The surface this binder covers runs from the N-terminal tail of a bacterial YdhG-like domain-containing protein across neighbouring strands and loops, where aromatic side chains mix with polar ones. The binder, a 67-residue miniprotein, meets it mainly with its first and third helices. All structures and binding effects here are inferred by computation, not observed in experiments.

Target sequence: MKSPKFNSVEEYLASLDPTKERTLRSVIDLILTQFPELESKMSWNVPNIHRNGKYVVGVCAYKHHLTFSPWSFRVIENFKVRLGKFVLFKNCFQIPVDWEIDEELVKDLVRARLAELD

Starting binder: NVEELENRIFFTAQDLIQQGNITFEELKKIVKKIIKSSGFSEEQQNALLKPALFEVEIMMAYAKADQ

Structure prediction before any mutation:
Amino acid sequence: MKSPKFNSVEEYLASLDPTKERTLRSVIDLILTQFPELESKMSWNVPNIHRNGKYVVGVCAYKHHLTFSPWSFRVIENFKVRLGKFVLFKNCFQIPVDWEIDEELVKDLVRARLAELD
Amino acid sequence: NVEELENRIFFTAQDLIQQGNITFEELKKIVKKIIKSSGFSEEQQNALLKPALFEVEIMMAYAKADQ
């Protein structure tokens, strides 16, 4: 299944079914609200969050899951125990399409990635 | 023009992965060739390589797992 080119984060989100759109929008909005120095934009044809041109978070929707990546193998490894209930890859983890967002987990992942960029 | 290079890599990788005939090692070689031929400086190429391989690895893992 091939993705078309998306020209904005809003266009990407609008292309998703409502449940996926709601969940990803909530994750993105949480991060941008809690970390106002960050900006969202498309990178690699999926929504990304950057600080001064550096990758901080990437999110994506697949058929049955969403993905979250803090753009760091080390952050994922350091959070391995807290991420134990998720399907975990070395650079991202899967979240349910209707995830009840664990806000503290999301904020802590962002803080850990930002600390690497400092 | 970094976004154009990112998109070229993304859509090339998507096409190859969808065909189902490529290994990760082969895809890495193709991504490196795209970056090398991009016309960017050596410094910019080096800065893009890790993010590109990071992204392509995600794409490949999830293309197989998406049910």

Each trial mutates the best design so far, initially the starting binder, and is compared with it. Mutations always refer to binder positions.

## Trial 1: A52L

Binder Ala52, in helix 3, rests against target Trp44. Going by the prediction, is A52L something you would regret ordering?

Result: Probably; predicted binding gets much worse. The variant has no reliable placement on the target, so its contacts cannot be read. A likely explanation is that a methyl group fits beside the tryptophan, while leucine's branched side chain holds the helix away.

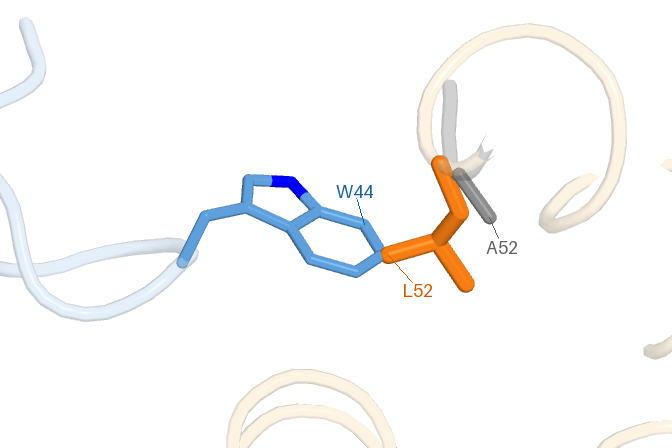
A52L, laid onto the earlier design's pose, appears beside target Trp44, with the old side chain gray, the new one orange and target residues blue. Throughout, dashed lines are the polar contacts of just the one model drawn; the text goes by what most predictions agree on, which may be fewer bonds.

## Trial 2: F11E/F54N

Binder Phe11, in helix 1, touches target Pro4, Lys5 and Asn45. Binder Phe54, in helix 3, lies against target Trp71, Ser72, Phe73 and Asn91, and its backbone hydrogen-bonds to Asn91. Would F11E/F54N make the binder better?

Result: Probably not; predicted binding looks far worse, and no dependable complex emerges. Trading both rings for polar groups plausibly removes too much nonpolar contact, though the loss cannot be divided between them.

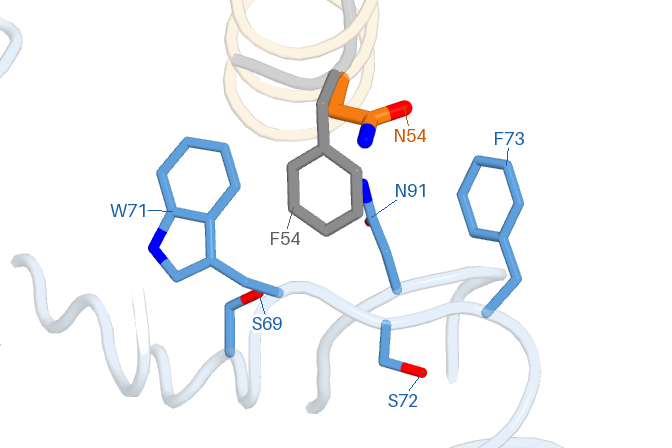
F54N is shown with target Ser69, Trp71, Ser72, Phe73 and Asn91.

## Trial 3: Q67G

Binder Gln67 ends the chain and has no lasting contact with the target. Would you keep the Q67G variant or drop it?

Result: Either way; predicted binding hardly shifts, and Gln67 stays. Glycine makes no lasting contact either, as might be expected of a loose terminus. Binder Phe11 loses target Asn45 and binder Ile58 loses target Asn91, at no apparent cost.

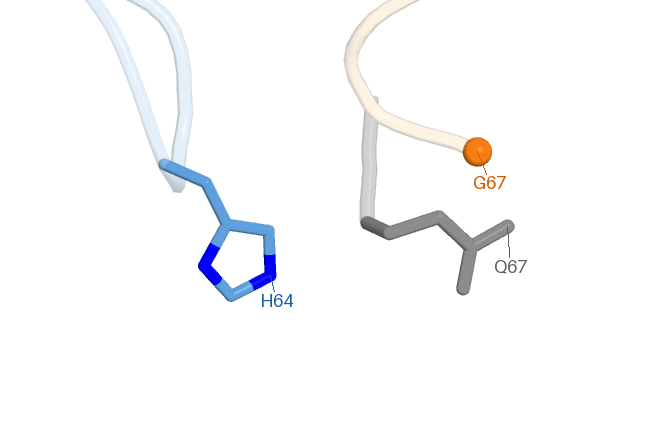
Q67G is shown with target His64.

## Trial 4: E6F/F54T

Binder Glu6, in helix 1, sits against target Ser43 and Trp44 and hydrogen-bonds to target Tyr55. Binder Phe54 covers target Trp71, Ser72, Phe73 and Asn91. Is the binder with E6F/F54T predicted to be weaker or stronger?

Result: Much weaker, with no trustworthy binding position. Phenylalanine cannot replace glutamate's hydrogen bond, and threonine is short, polar and poorly suited to helices. Either change, or both, could be responsible.

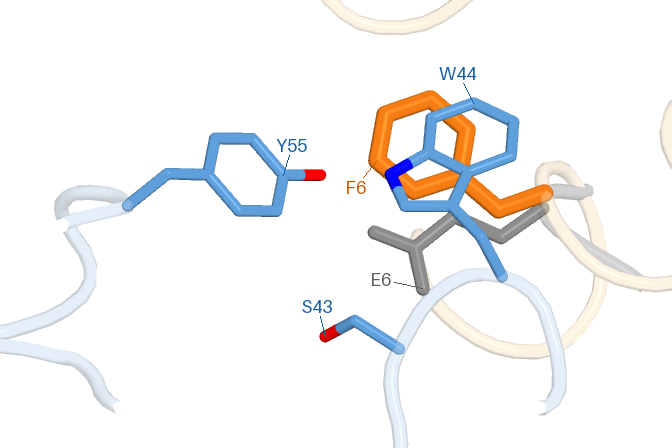
E6F, laid onto the earlier design's pose, is shown with target Ser43, Trp44 and Tyr55.

## Trial 5: F10L/E55Q

Binder Phe10, in helix 1, contacts target Trp44 and Asn45, while binder Glu55, in helix 3, also meets Trp44. Is any binding penalty expected from F10L/E55Q?

Result: Yes, a penalty is predicted. Both new side chains keep the old partners, but binder Phe11 loses target Pro4 and Asn45, and binder Gln14 loses target Lys2. Helix 1 seems to sit less snugly against the target's tail, although neither mutation can be singled out.

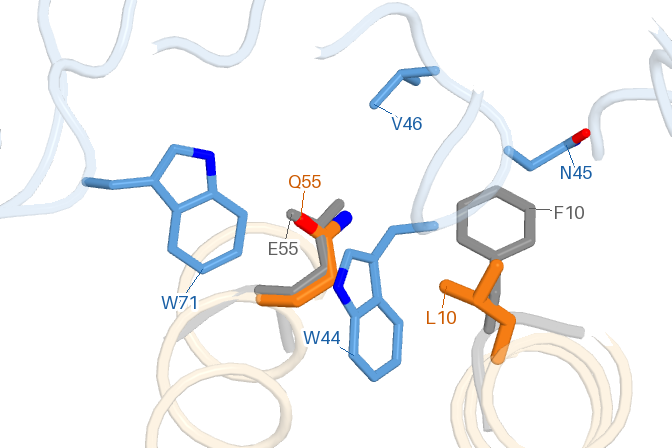
F10L/E55Q is shown with target Trp44, Asn45, Val46 and Trp71.

## Trial 6: E6F/D66N

Binder Glu6 contacts target Ser43, Trp44 and Tyr55. Binder Asp66, in the C-terminal loop, touches target Tyr62 and Lys63 and hydrogen-bonds to the lysine's backbone. Would you regret ordering E6F/D66N, as far as binding goes?

Result: Probably; predicted binding falls sharply, and the binder cannot be placed with any certainty. E6F is shared with trial 4, which makes it a suspect, but it has not been tested alone and the lost charge at position 66 may also matter.

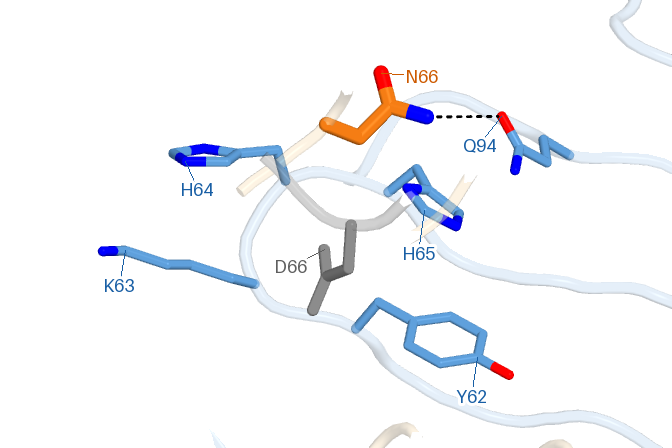
D66N is shown with target Tyr62, Lys63, His64, His65 and Gln94.

## Trial 7: I9M

Binder Ile9, in helix 1, leans on target Trp44. Would I9M improve the binder?

Result: Probably not; predicted binding looks unchanged, so Ile9 is retained. Methionine reaches the same tryptophan, suggesting that either nonpolar shape serves here. Binder Asp66 also stops resting against target Lys63, without evident consequence.

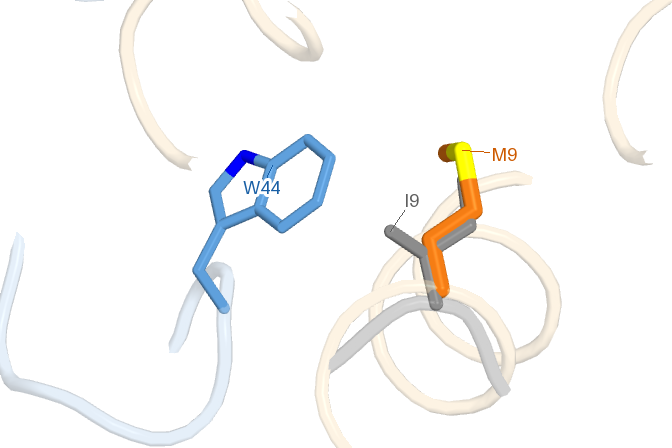
I9M is shown with target Trp44.

## Trial 8: F11L

The ring of binder Phe11 meets target Pro4, Lys5 and Asn45. Should the F11L variant be kept or dropped?

Result: Drop it; predicted binding suffers. Leucine loses those partners and only grazes target Ser3. Binder Asn7 picks up target Lys5, but binder Gln18, Ile58 and Tyr62 lose target Lys2, Asn91 and Phe89, respectively. Aromatic faces sit well against proline and lysine's hydrocarbon stem, and leucine probably lacks the breadth to do the same.

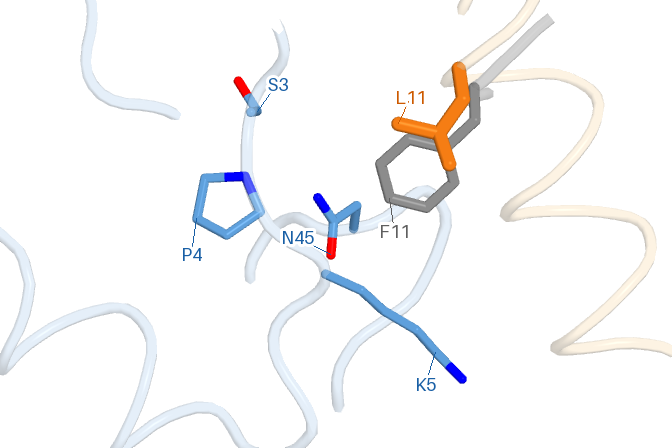
F11L is shown with target Ser3, Pro4, Lys5 and Asn45.

## Trial 9: E6D

Binder Glu6 hydrogen-bonds to target Tyr55 while lying along target Ser43 and Trp44. Weaker or stronger in the prediction: the binder with E6D?

Result: Weaker. The binder adopts a different pose, in which Asp6 touches target Phe73 and forms a salt bridge with target Lys90. Aspartate keeps the charge but is one methylene shorter, perhaps too short for the original site. Its new contacts belong to a different, less favorable arrangement.

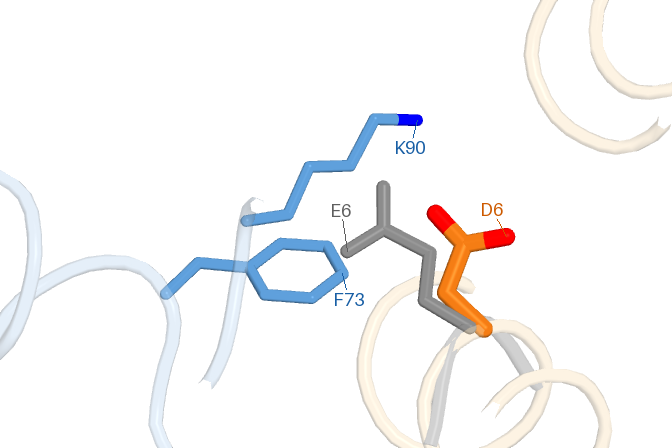
E6D is shown with target Phe73 and Lys90, with the old binder laid onto the variant's pose.

## Trial 10: I58T

Binder Ile58, in helix 3, rests on target Asn91 and Cys92. Does I58T carry any binding penalty?

Result: None; it brings a predicted bonus, and this variant becomes the best design so far. Thr58 hydrogen-bonds to target Asn91, and binder Tyr62 gains a hydrogen bond to target His65. Binder Gln18 loses its bond to the target Met1 backbone, and binder Asp66 lets go of target Lys63. Threonine keeps isoleucine's branching but adds a hydroxyl, which probably suits the neighbouring asparagine better.

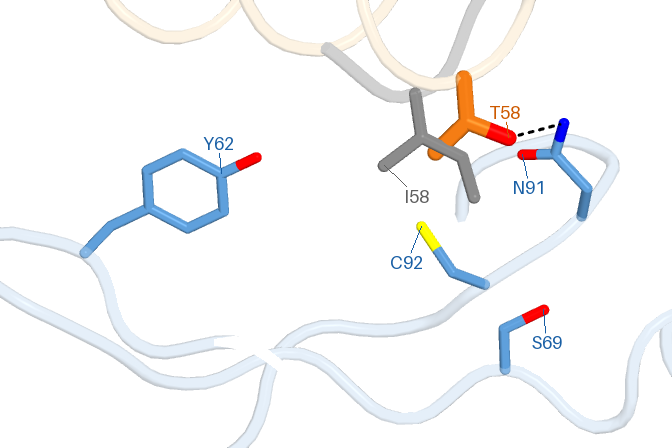
I58T is shown with target Tyr62, Ser69, Asn91 and Cys92.

## Trial 11: E6Q

In the design carrying I58T, binder Glu6 hydrogen-bonds to both target Ser43 and Tyr55 and touches target Trp44. Is E6Q an order you would regret?

Result: Probably; computed binding gets worse. Gln6 holds on to Trp44 and Tyr55 but loses Ser43. Binder Glu57 also loses its salt bridge with target Lys90, while binder Phe11 parts from target Asn45 and binder Tyr62 loses its bond to target His65. Length alone seems insufficient: a carboxylate may accept hydrogen bonds from both hydroxyls better than a neutral amide.

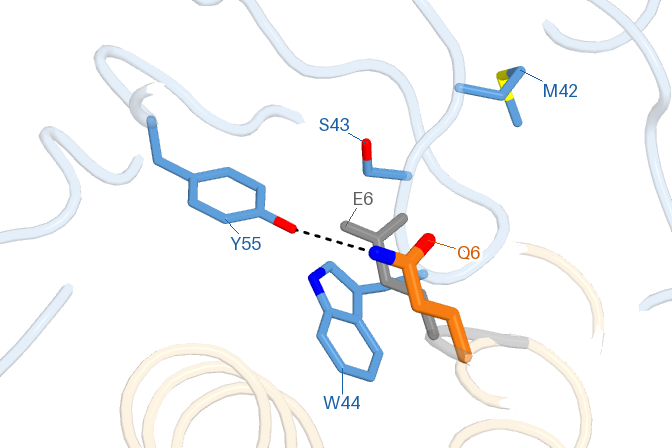
E6Q is shown with target Met42, Ser43, Trp44 and Tyr55.

## Trial 12: F10M

Binder Phe10 lies against target Trp44 and Asn45. Would F10M make a better binder?

Result: Probably not; modelled binding looks worse. Met10 keeps both partners, but binder Phe11 loses target Pro4 and Lys5, and binder Glu6 trades its hydrogen bond to target Ser43 for one to the Trp44 backbone. Phe11 also slips in the variant containing F10L, so a rigid ring at position 10 may help seat helix 1.

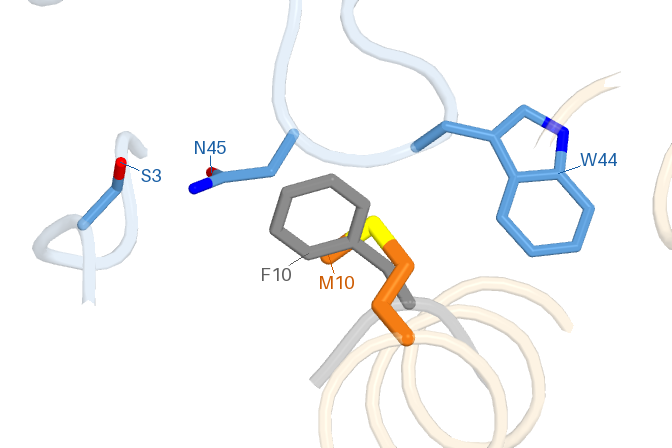
F10M is shown with target Ser3, Trp44 and Asn45.

## Trial 13: A52R/E55N

Binder Ala52 and Glu55, a helical turn apart, both touch target Trp44. Would you keep A52R/E55N or drop it?

Result: Drop it; predicted binding suffers badly, and no credible bound arrangement is found. Arginine may crowd position 52, as leucine seems to, but asparagine also shortens the side chain at 55, and the effects cannot be separated.

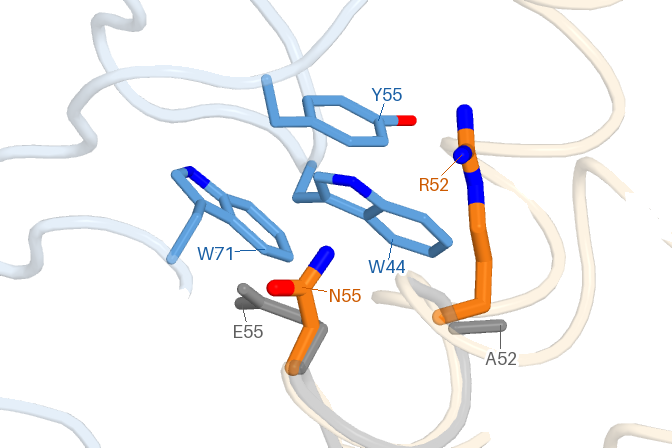
A52R/E55N, laid onto the earlier design's pose, is shown with target Trp44, Tyr55 and Trp71.

## Trial 14: L48W

Binder Leu48, in helix 3, touches target Trp44 in the best design so far. Should we expect weaker or stronger binding with L48W?

Result: Weaker, by the prediction. Trp48 still meets Trp44 but gains no new partner, while binder Tyr62 loses its hydrogen bond to target His65 and its contact with target Gln94. The bulky ring may nudge helix 3 and disturb its far end.

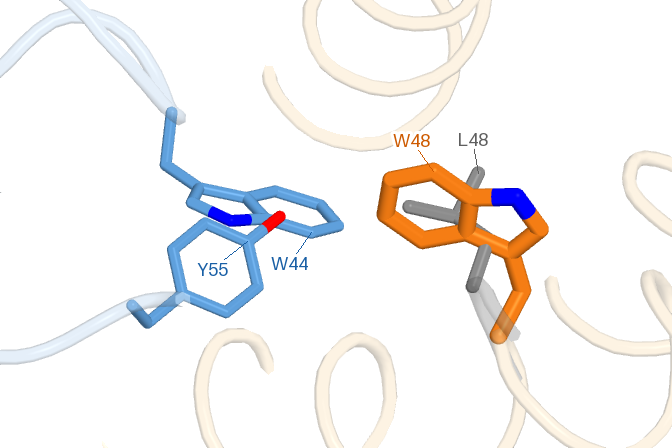
L48W is shown with target Trp44 and Tyr55.

## Trial 15: E55F

Binder Glu55 lies against target Trp44, without a hydrogen bond or salt bridge to the target. Any binding penalty from E55F?

Result: None; a bonus is predicted, and E55F joins I58T in the best design so far. Phe55 contacts target Val46 and Trp71 as well as Trp44. Binder Phe10 now reaches target Ser3, and binder Glu6 adds a hydrogen bond to the Trp44 backbone. A ring probably fills this nonpolar patch better and avoids the cost of stripping water from an unpaired charge.

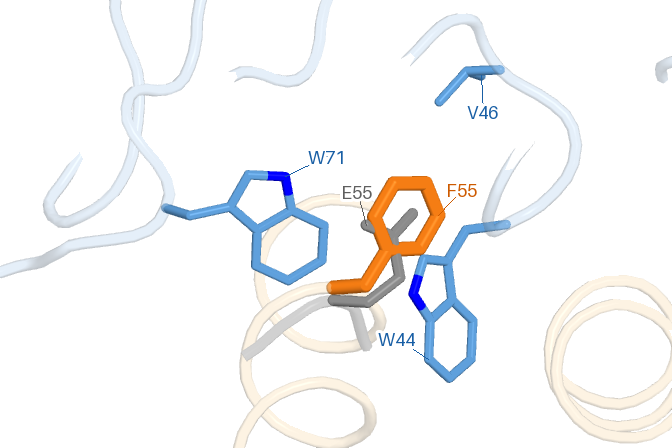
E55F is shown with target Trp44, Val46 and Trp71.

## Trial 16: A65S

Binder Ala65, at the end of helix 3, just brushes target Phe89. Would you be sorry to have ordered A65S?

Result: Not really; predicted binding is about the same, and Ala65 stays. Serine makes no persistent contact with the target, so there seems to be little to gain or lose from this small change at the rim.

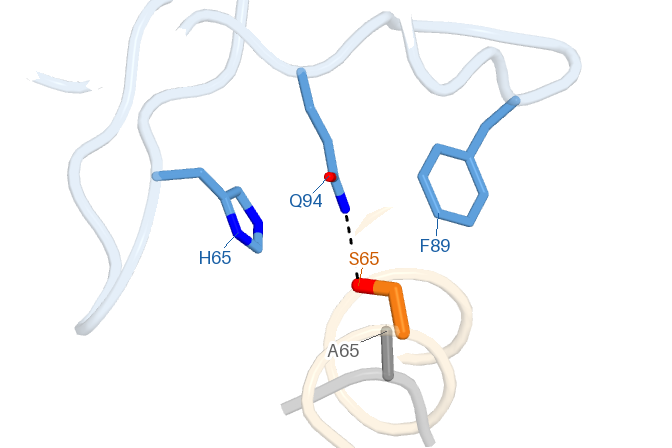
A65S is shown with target His65, Phe89 and Gln94.

## Trial 17: E6D

With I58T/E55F in place, binder Glu6 hydrogen-bonds to target Ser43, Tyr55 and the Trp44 backbone. Would E6D make this binder better?

Result: Probably not; predicted binding looks far worse. Asp6 keeps its contact with Trp44, including the backbone bond, but loses Ser43 and Tyr55. As in trial 9, the shorter side chain appears unable to reach the hydroxyls.

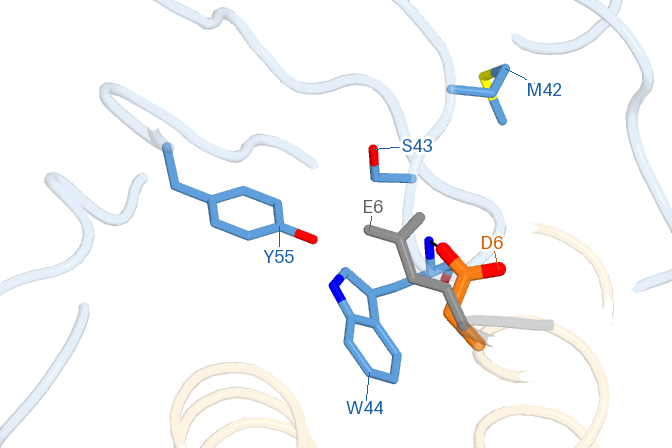
E6D is shown with target Met42, Ser43, Trp44 and Tyr55.

## Trial 18: F54M/A61E

Binder Phe54 contacts target Trp71, Ser72, Phe73 and Asn91, with a backbone hydrogen bond to Asn91. Binder Ala61, further along helix 3, touches target Phe89. Keep the F54M/A61E variant or drop it?

Result: Keep it; predicted binding improves, and both mutations enter the best design so far. Met54 retains the same neighbours without the backbone bond, Glu61 still touches Phe89, and binder Glu57 now also rests against target Lys90. Methionine may mould itself to the site while staying nonpolar, and glutamate offers Phe89 a longer side chain. Neither can be credited alone.

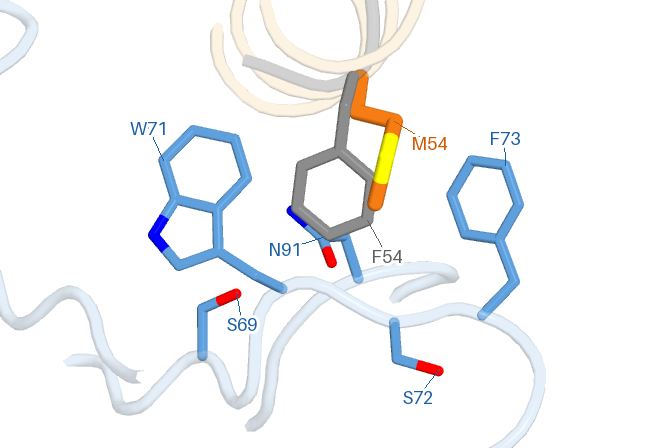
F54M is shown with target Ser69, Trp71, Ser72, Phe73 and Asn91.

## Trial 19: E6Q

In the updated design, binder Glu6 hydrogen-bonds to target Ser43 and Tyr55 and lies against Ser43 and Trp44. Is predicted binding weaker or stronger with E6Q?

Result: Weaker. Gln6 keeps Trp44 and Tyr55 and adds a bond to the Trp44 backbone, but it loses Ser43, while binder Met54 loses target Ser72. As in trial 11, the amide seems an incomplete substitute for the carboxylate.

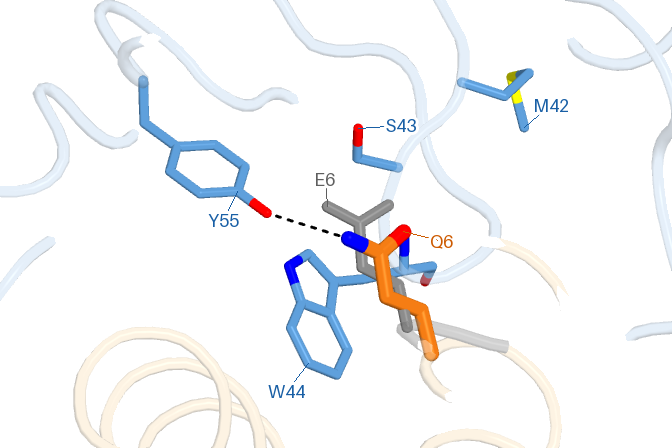
E6Q is shown with target Met42, Ser43, Trp44 and Tyr55.

## What the target wants

The best design overall carries F54M/E55F/I58T/A61E, all in helix 3, and is predicted to bind far better than the starting binder, with a confidently modelled interface.

Final binder: NVEELENRIFFTAQDLIQQGNITFEELKKIVKKIIKSSGFSEEQQNALLKPALMFVETMMEYAKADQ

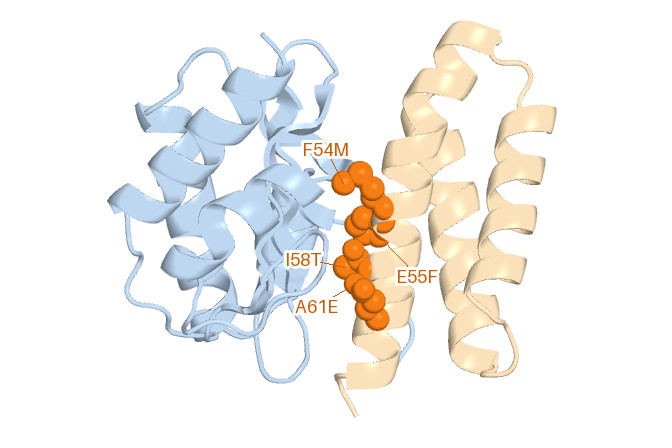
The whole final complex is shown with the target pale blue, the binder pale orange and the side chains that differ from the start as orange spheres.

The predictions favor a close, largely nonpolar fit around target Trp44. Binder position 55 does best with phenylalanine, which also reaches target Val46 and Trp71. Position 9 accepts isoleucine or methionine, while alanine at 52 and leucine at 48 fare better than the bulkier replacements tried.

In helix 1, they favor phenylalanines at 10 and 11, facing target Asn45 and the N-terminal tail, and glutamate at 6, whose length and charge both appear to matter for bonding to target Ser43 and Tyr55.

Along helix 3, they favor a sizeable nonpolar side chain at 54, against target Trp71 and Phe73, with methionine there supported only alongside Glu61. Threonine is preferred to isoleucine at 58, although its hydrogen bond to target Asn91 is not seen in the final model. Binder Asp15 and Glu57 form modelled salt bridges with target Lys2 and Lys90, but neither is tested by mutation. The small changes tried at 65 and 67 matter little.

The predictions argue against shortening or neutralizing Glu6, removing the rings at 10 and 11, and adding bulk at 48 or 52. Short polar residues at 54 also look risky, though they are tried only in combination with other mutations.